# Fitting a minibinder to the helix and loops of a pentapeptide repeat protein

How can a small protein grip a surface where charged arginines, greasy side chains and exposed backbone lie side by side? Each calls for different chemistry, and any polar group that gets buried needs a partner to replace the water it loses. A site on a pentapeptide repeat-containing protein from Roseobacteraceae posed this problem for a 78-residue minibinder. None of these binders was made or assayed; all structures and outcomes were computed.

Target sequence: MVTPHGAVSQEQGDPDQLRMLGQCKGCLFEEIDLSERRMTGIDVRETTFRNVDFTNAGLGISIFDNAVLENVSFNGADLSGASFSDAQLTNVTFEGADLRAAVFEGVRLVGTDLQAGILCNTQMPDDMMDNSDCN

Starting binder: PPDRPLTEEEKKLLRKAIVDHAKAASARGFSIAAFLEKRLKYRDETENEAKVAREIIEAHKAAGNKSTPEDLERRFVN

Predicted structure:
Amino acid sequence: MVTPHGAVSQEQGDPDQLRMLGQCKGCLFEEIDLSERRMTGIDVRETTFRNVDFTNAGLGISIFDNAVLENVSFNGADLSGASFSDAQLTNVTFEGADLRAAVFEGVRLVGTDLQAGILCNTQMPDDMMDNSDCN
Amino acid sequence: PPDRPLTEEEKKLLRKAIVDHAKAASARGFSIAAFLEKRLKYRDETENEAKVAREIIEAHKAAGNKSTPEDLERRFVN
Repeated sequence: MVTPHGAVSQEQGDPDQLRMLGQCKGCLFEEIDLSERRMTGIDVRETTFRNVDFTNAGLGISIFDNAVLENVSFNGADLSGASFSDAQLTNVTFEGADLRAAVFEGVRLVGTDLQAGILCNTQMPDDMMDNSDCN
Repeated sequence: PPDRPLTEEEKKLLRKAIVDHAKAASARGFSIAAFLEKRLKYRDETENEAKVAREIIEAHKAAGNKSTPEDLERRFVN
């Protein structure tokens, strides 16, 4: 009897289709450089990202709900209004990222520091709003 | 990538993706108009891809920005 691998039903993602459609639900992206890409409003719910570079990417109002992120950089990214509800973030960096109005409700964080980003009207994993950087 | 005419299948998929994104944004409390305008302005899209997005934006404007996600789905997807 062959036991299915856990969440291996995810489809291997096509970066050009992600660019064109802005949509890839339950996909897998590994070892991909998406730095400086303008990807506002993408819907990548339930997608797994491993070793992916989003440095300085434009990701405003994007949806990462229930995504699994491992070894991912969002340094300097625009994540304003993005949602990470119930996502798992392992070794993810946010140095200088714009997290204004972002949602992190129910997120599990391992080796990941949201305080490195710009926090204003940001919903934190404990469902509290953080306004540390609103000025 | 280089700009080129989209096939009819590509246009259909793109319309569906844009409407689905607008639906998701509306469910999160974002204005559909604001979402579509921000999407158009800040994406790596070819001109032919942007024309599809503008088609939907203009239809929403013509409806006084009062289209529901279901209205857009009926018009552009079904």

Each mutant was built on the best design so far, called the baseline, and compared with it. Swaps always refer to binder residues.

## H21Q/E45F

In the binder's first helix, H21 lay against target G22 and hydrogen-bonded to its backbone, while loop residue E45 grazed target R19. H21Q/E45F brought a predicted gain and became the baseline.

Q21 hydrogen-bonded to target Q23 and the backbone of target L21 and G22, and binder R39 gained a bond to that L21 backbone. F45 only skimmed target R19 and M20. Glutamine's flexible amide offered the likelier explanation, although neither swap was tried alone.

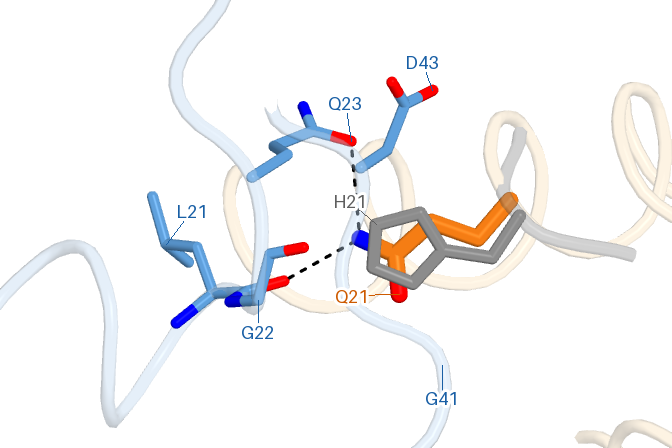
H21Q near target L21, G22 and Q23, with the old side chain gray, the new one orange and target residues blue. In every panel, a dashed line is a polar contact in that particular model; the text follows the consensus of the predictions, so the two can differ.

## R43Q/D44Q

This mutant neutralized neighboring loop residues. R43 had bonded to the backbone of target T40 and G41 and touched I42, while D44 had hydrogen-bonded with target R19 and R38. Predicted affinity fell sharply.

Q43 made no lasting contact, and Q44 lost the bonds to target R38. The loop probably depended on these polar anchors.

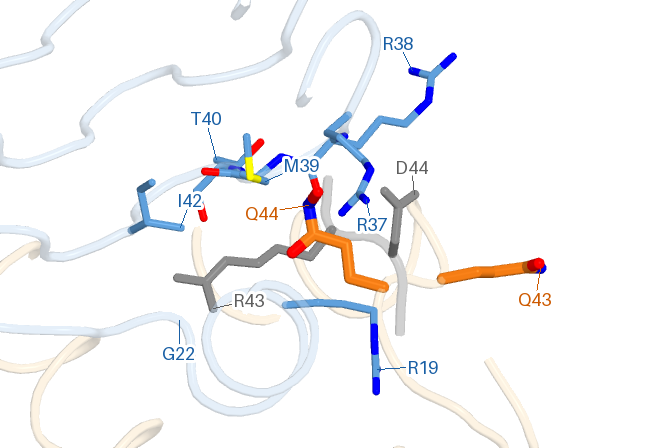
R43Q/D44Q with target R19, R38, T40 and I42.

## Q21L/E49Q

Q21L replaced the amide bonded to target L21, G22 and Q23. E49Q neutralized a third-helix residue that formed a salt bridge with target R19 and rested on M20. The result was a large predicted loss.

The binder could not be placed reliably, leaving no contacts to interpret. Chemically, leucine's side chain cannot hydrogen-bond and glutamine cannot form a salt bridge, so either could have contributed.

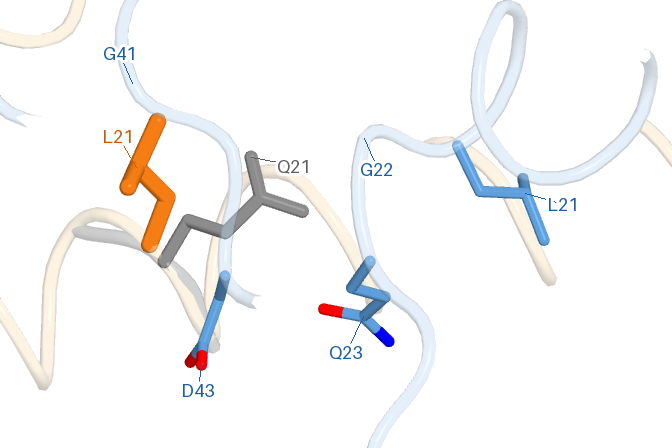
Q21L laid onto the earlier design's pose, beside target L21, G22 and Q23.

## Q21N/R43K

These conservative swaps shortened Q21, which reached target L21 through Q23, and put lysine in place of the arginine bonded to target T40 and G41. Predicted affinity decreased greatly.

N21 bonded to the backbone of target G41 instead, and K43 merely brushed target R38. Keeping an amide and a positive charge was apparently insufficient without the original reach and geometry.

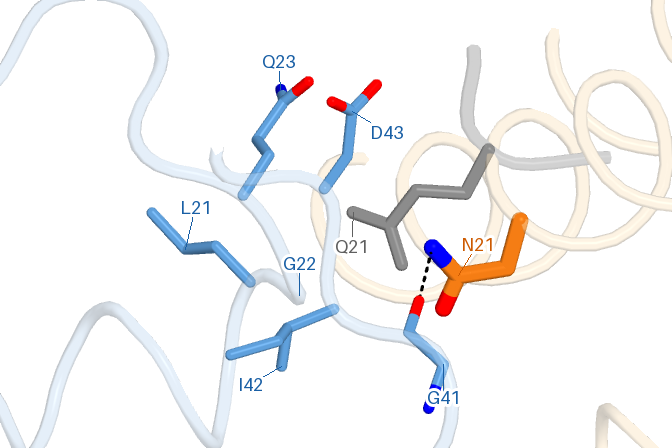
Q21N among target L21, G22, Q23 and G41.

## Q21F/D44Q

An aromatic ring replaced Q21, the partner of target L21 through Q23, and glutamine replaced D44, which held target R19 and R38. A large predicted loss followed.

F21 leaned on target G41 and I61, while Q44 again lacked the bonds to target R38. The new nonpolar contact seemingly could not repay the missing hydrogen bonds.

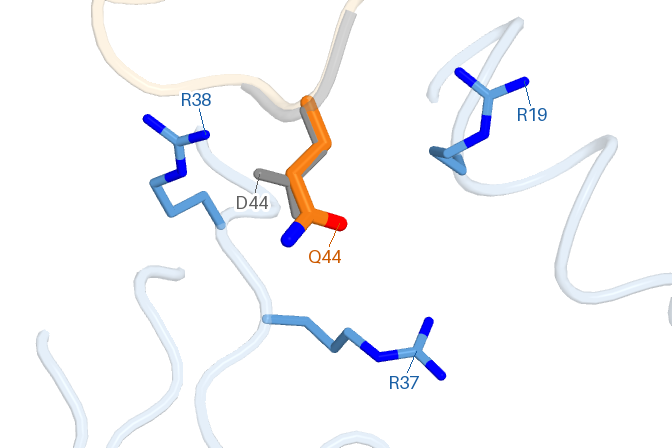
D44Q beside target R19, R37 and R38.

## Q21W/R43Y

Here both replacements were aromatics capable of hydrogen bonding. Q21 had engaged target L21 through Q23, and R43 target T40 through I42. Predicted affinity fell steeply.

W21 bonded to the backbone of target L21, and Y43 to that of target R19 while touching M39, T40 and I42. These contacts did not readily explain so large a loss, though the original bonds to target G22 and Q23 were among those missing.

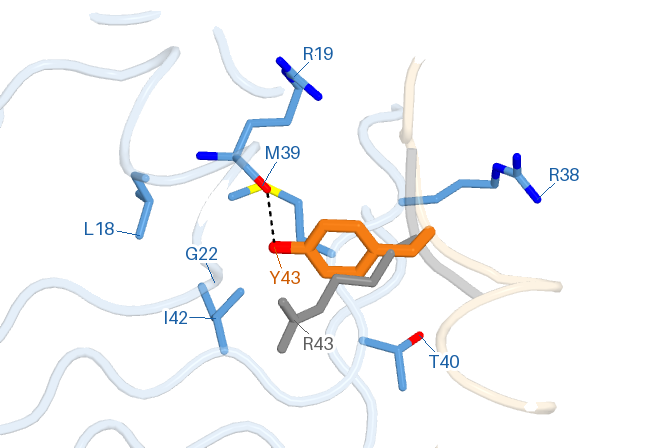
R43Y with target R19, M39, T40 and I42.

## P1K/E49V

P1K altered the terminal proline resting on target R19, and E49V removed the salt bridge to that same arginine. The mutant suffered a large predicted loss.

No dependable binding arrangement emerged. Adding positive charge near an arginine while removing its acidic partner was a plausible cause.

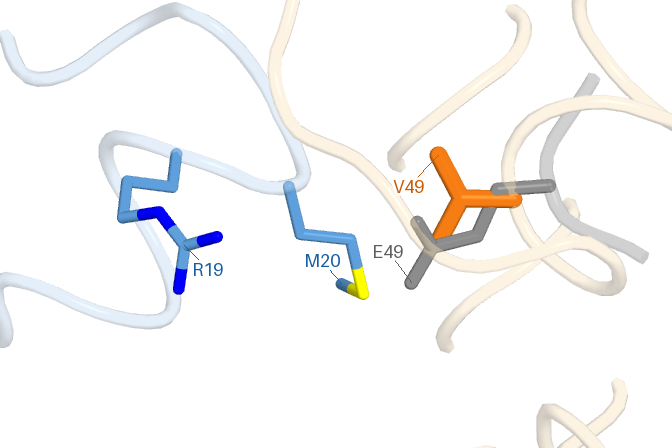
E49V beside target R19 and M20.

## R43S/E49M

Serine replaced the R43 that reached target T40 through I42, and methionine replaced the E49 that met target R19 and M20. Predicted affinity decreased.

S43 offered only a bond from its backbone to target R38. M49 lost the salt bridge but still lay against target M20, which may have helped make this loss milder than those of the earlier mutants at position 49.

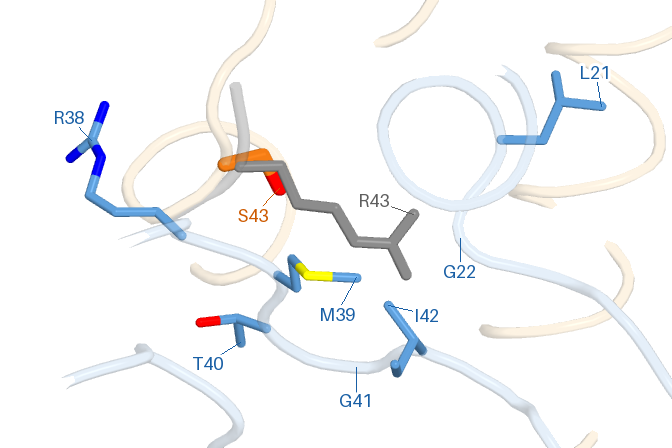
R43S near target R38, T40, G41 and I42.

## E10Y/R39K

Before these swaps, E10 in the first helix sat against target M20, and R39 in the second bonded to the backbone of target L21. The pair produced a large predicted loss.

The mutant's position on the target was too uncertain to reveal why. Tyrosine's bulk or lysine's shorter reach could have been responsible.

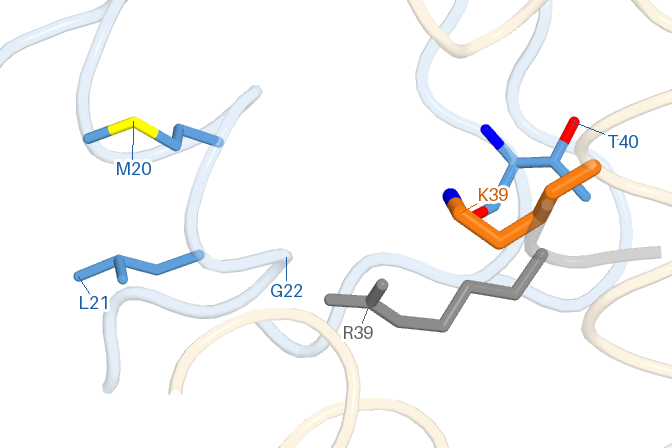
R39K with target M20, L21, G22 and T40.

## K38V/Y42E

Binder K38 lightly touched target T40 and I61, while Y42 lay against T40 and bonded to it through its own backbone. With valine and glutamate in their places, predicted affinity was essentially unchanged, and the baseline was kept.

V38 had no persistent contact, but E42 hydrogen-bonded to target T40. Neither the lysine nor the aromatic ring appeared essential in this combination.

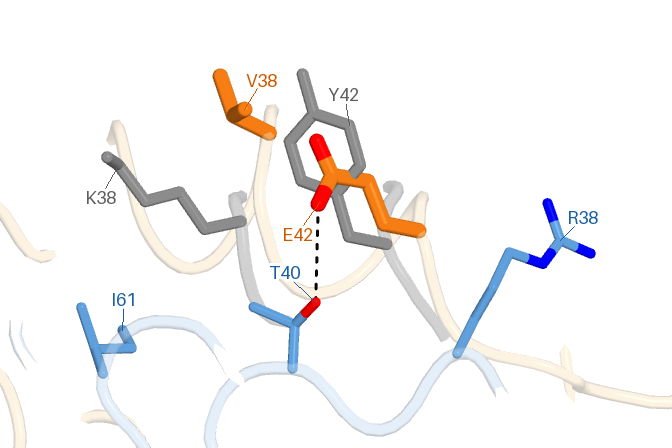
K38V/Y42E near target R38, T40 and I61.

## A22V/A33L

These swaps enlarged alanines in the first and second helices, neither in regular contact with the target. Predicted affinity rose, and both joined H21Q/E45F in the baseline.

V22 and L33 also stayed off the target, so contacts did not explain the gain. Larger hydrophobic side chains may have steadied the binder's own fold.

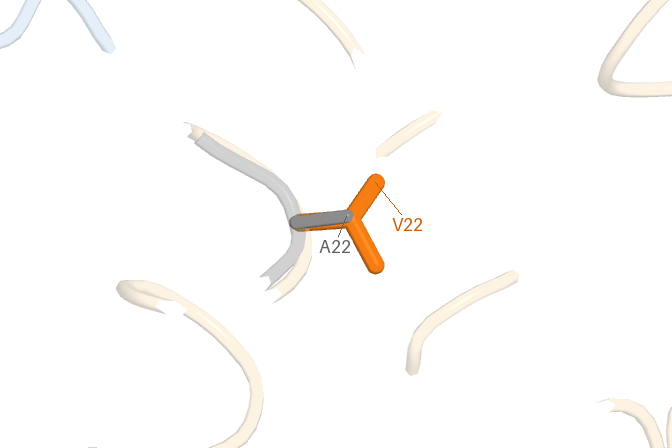
A22V, with no target residue close enough to be drawn.

## F35E/K38R

In the second helix, F35 rested on target I61 and K38 on target T40. Exchanging them for glutamate and arginine gave a predicted loss.

The new arginine preserved the contact with target T40, but E35 scarcely reached I61, and binder R28 lost its contact with target I63. A carboxylate probably suited this greasy patch less well than a phenyl ring.

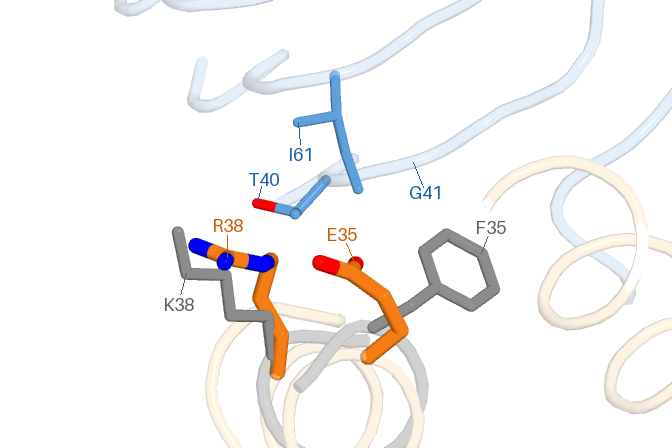
F35E/K38R beside target T40, G41 and I61.

## P1L/E49D

Leucine replaced the proline lying on target R19, and aspartate shortened the acid paired with that arginine. There was a large decrease in predicted affinity.

The modelled complex was again unreliable. The salt bridge may have required glutamate's length as well as its charge, but losing proline could also have mattered.

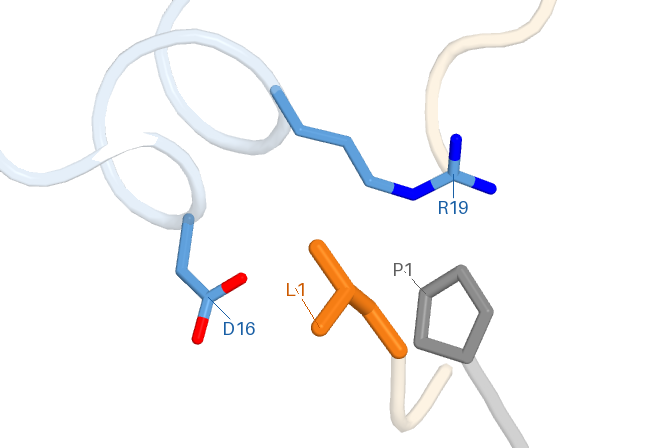
P1L near target D16 and R19.

## A17V/K38E

A17V enlarged a first-helix residue nestled against target L21 and Q23, while K38E reversed a charge beside target T40. Predicted affinity fell far below the baseline's.

V17 kept its neighbors, but E38 disengaged and binder Q21 lost its bond to target Q23. The branched valine may have nudged the helix out of position, although the charge reversal remained a possible cause.

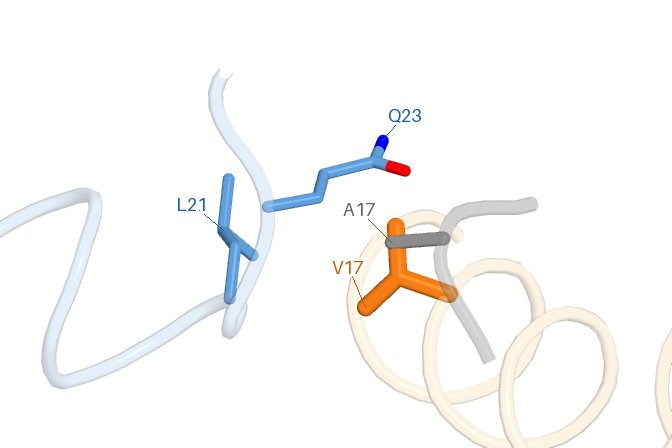
A17V with target L21 and Q23.

## A17G/Y42D

This mutant removed the A17 methyl group touching target L21 and Q23, along with the Y42 ring beside target T40. The predicted loss was large.

G17 made only glancing contact with target Q23, whereas D42 still held T40. Binder E10 and L14 slipped off target M20. Since another acid had been tolerated at position 42, suspicion fell on glycine, which fills less space and tends to destabilize helices.

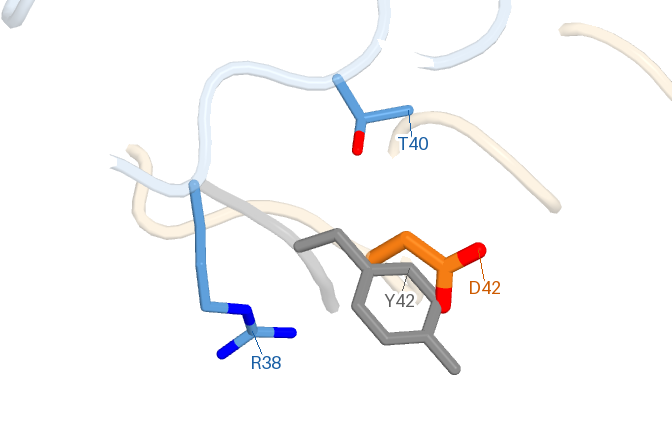
Y42D beside target R38 and T40.

## L13E/N48S

L13 lay at the fringe of the interface, just reaching target L21, and N48 had no stable target partner. After L13E/N48S, predicted affinity stayed about level, and the swaps were not retained.

E13 skimmed target Q17 and L21, and S48 remained unengaged, suggesting that both positions were peripheral.

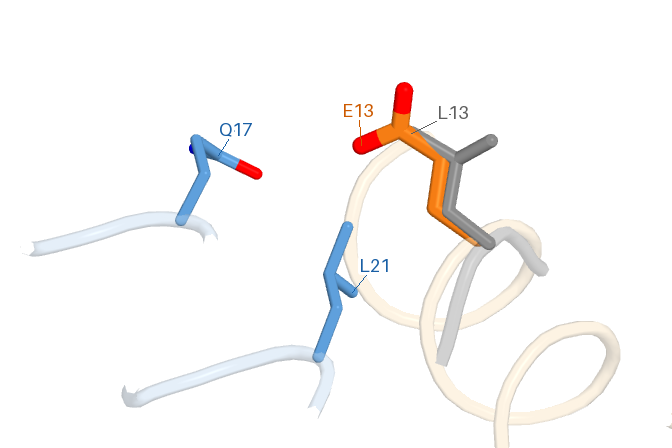
L13E near target Q17 and L21.

## What this target asks of a binder

The best design carried H21Q/A22V/A33L/E45F, with a large predicted gain over the start and a confidently modelled interface.

Final binder: PPDRPLTEEEKKLLRKAIVDQVKAASARGFSILAFLEKRLKYRDFTENEAKVAREIIEAHKAAGNKSTPEDLERRFVN

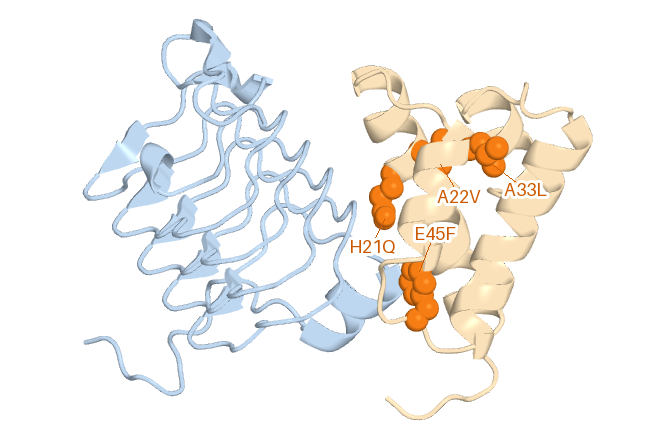
The final complex, with the target pale blue, the binder pale orange and the side chains changed by H21Q/A22V/A33L/E45F as orange spheres.

Because swaps came in pairs, preferences at single positions remain inferences. The predictions favor polar side chains shaped to meet the target's exposed backbone: glutamine at binder position 21 for target L21 and G22, arginine at 43 for target T40 and G41, and aspartate at 44 for target R38. They also favor glutamate at 49 opposite target R19, a small alanine at 17 against target L21 and Q23, and phenylalanine at 35 on target I61. Binder P1, E10 and R39 seem worth keeping, as do V22 and L33 away from the interface.

Binder positions 13, 38, 42 and 48 tolerated some changes. The predictions argue against shortening the polar anchors or trading them for aromatics, removing the acids that face the target's arginines, resizing position 17, and placing charge against the target's isoleucine patch.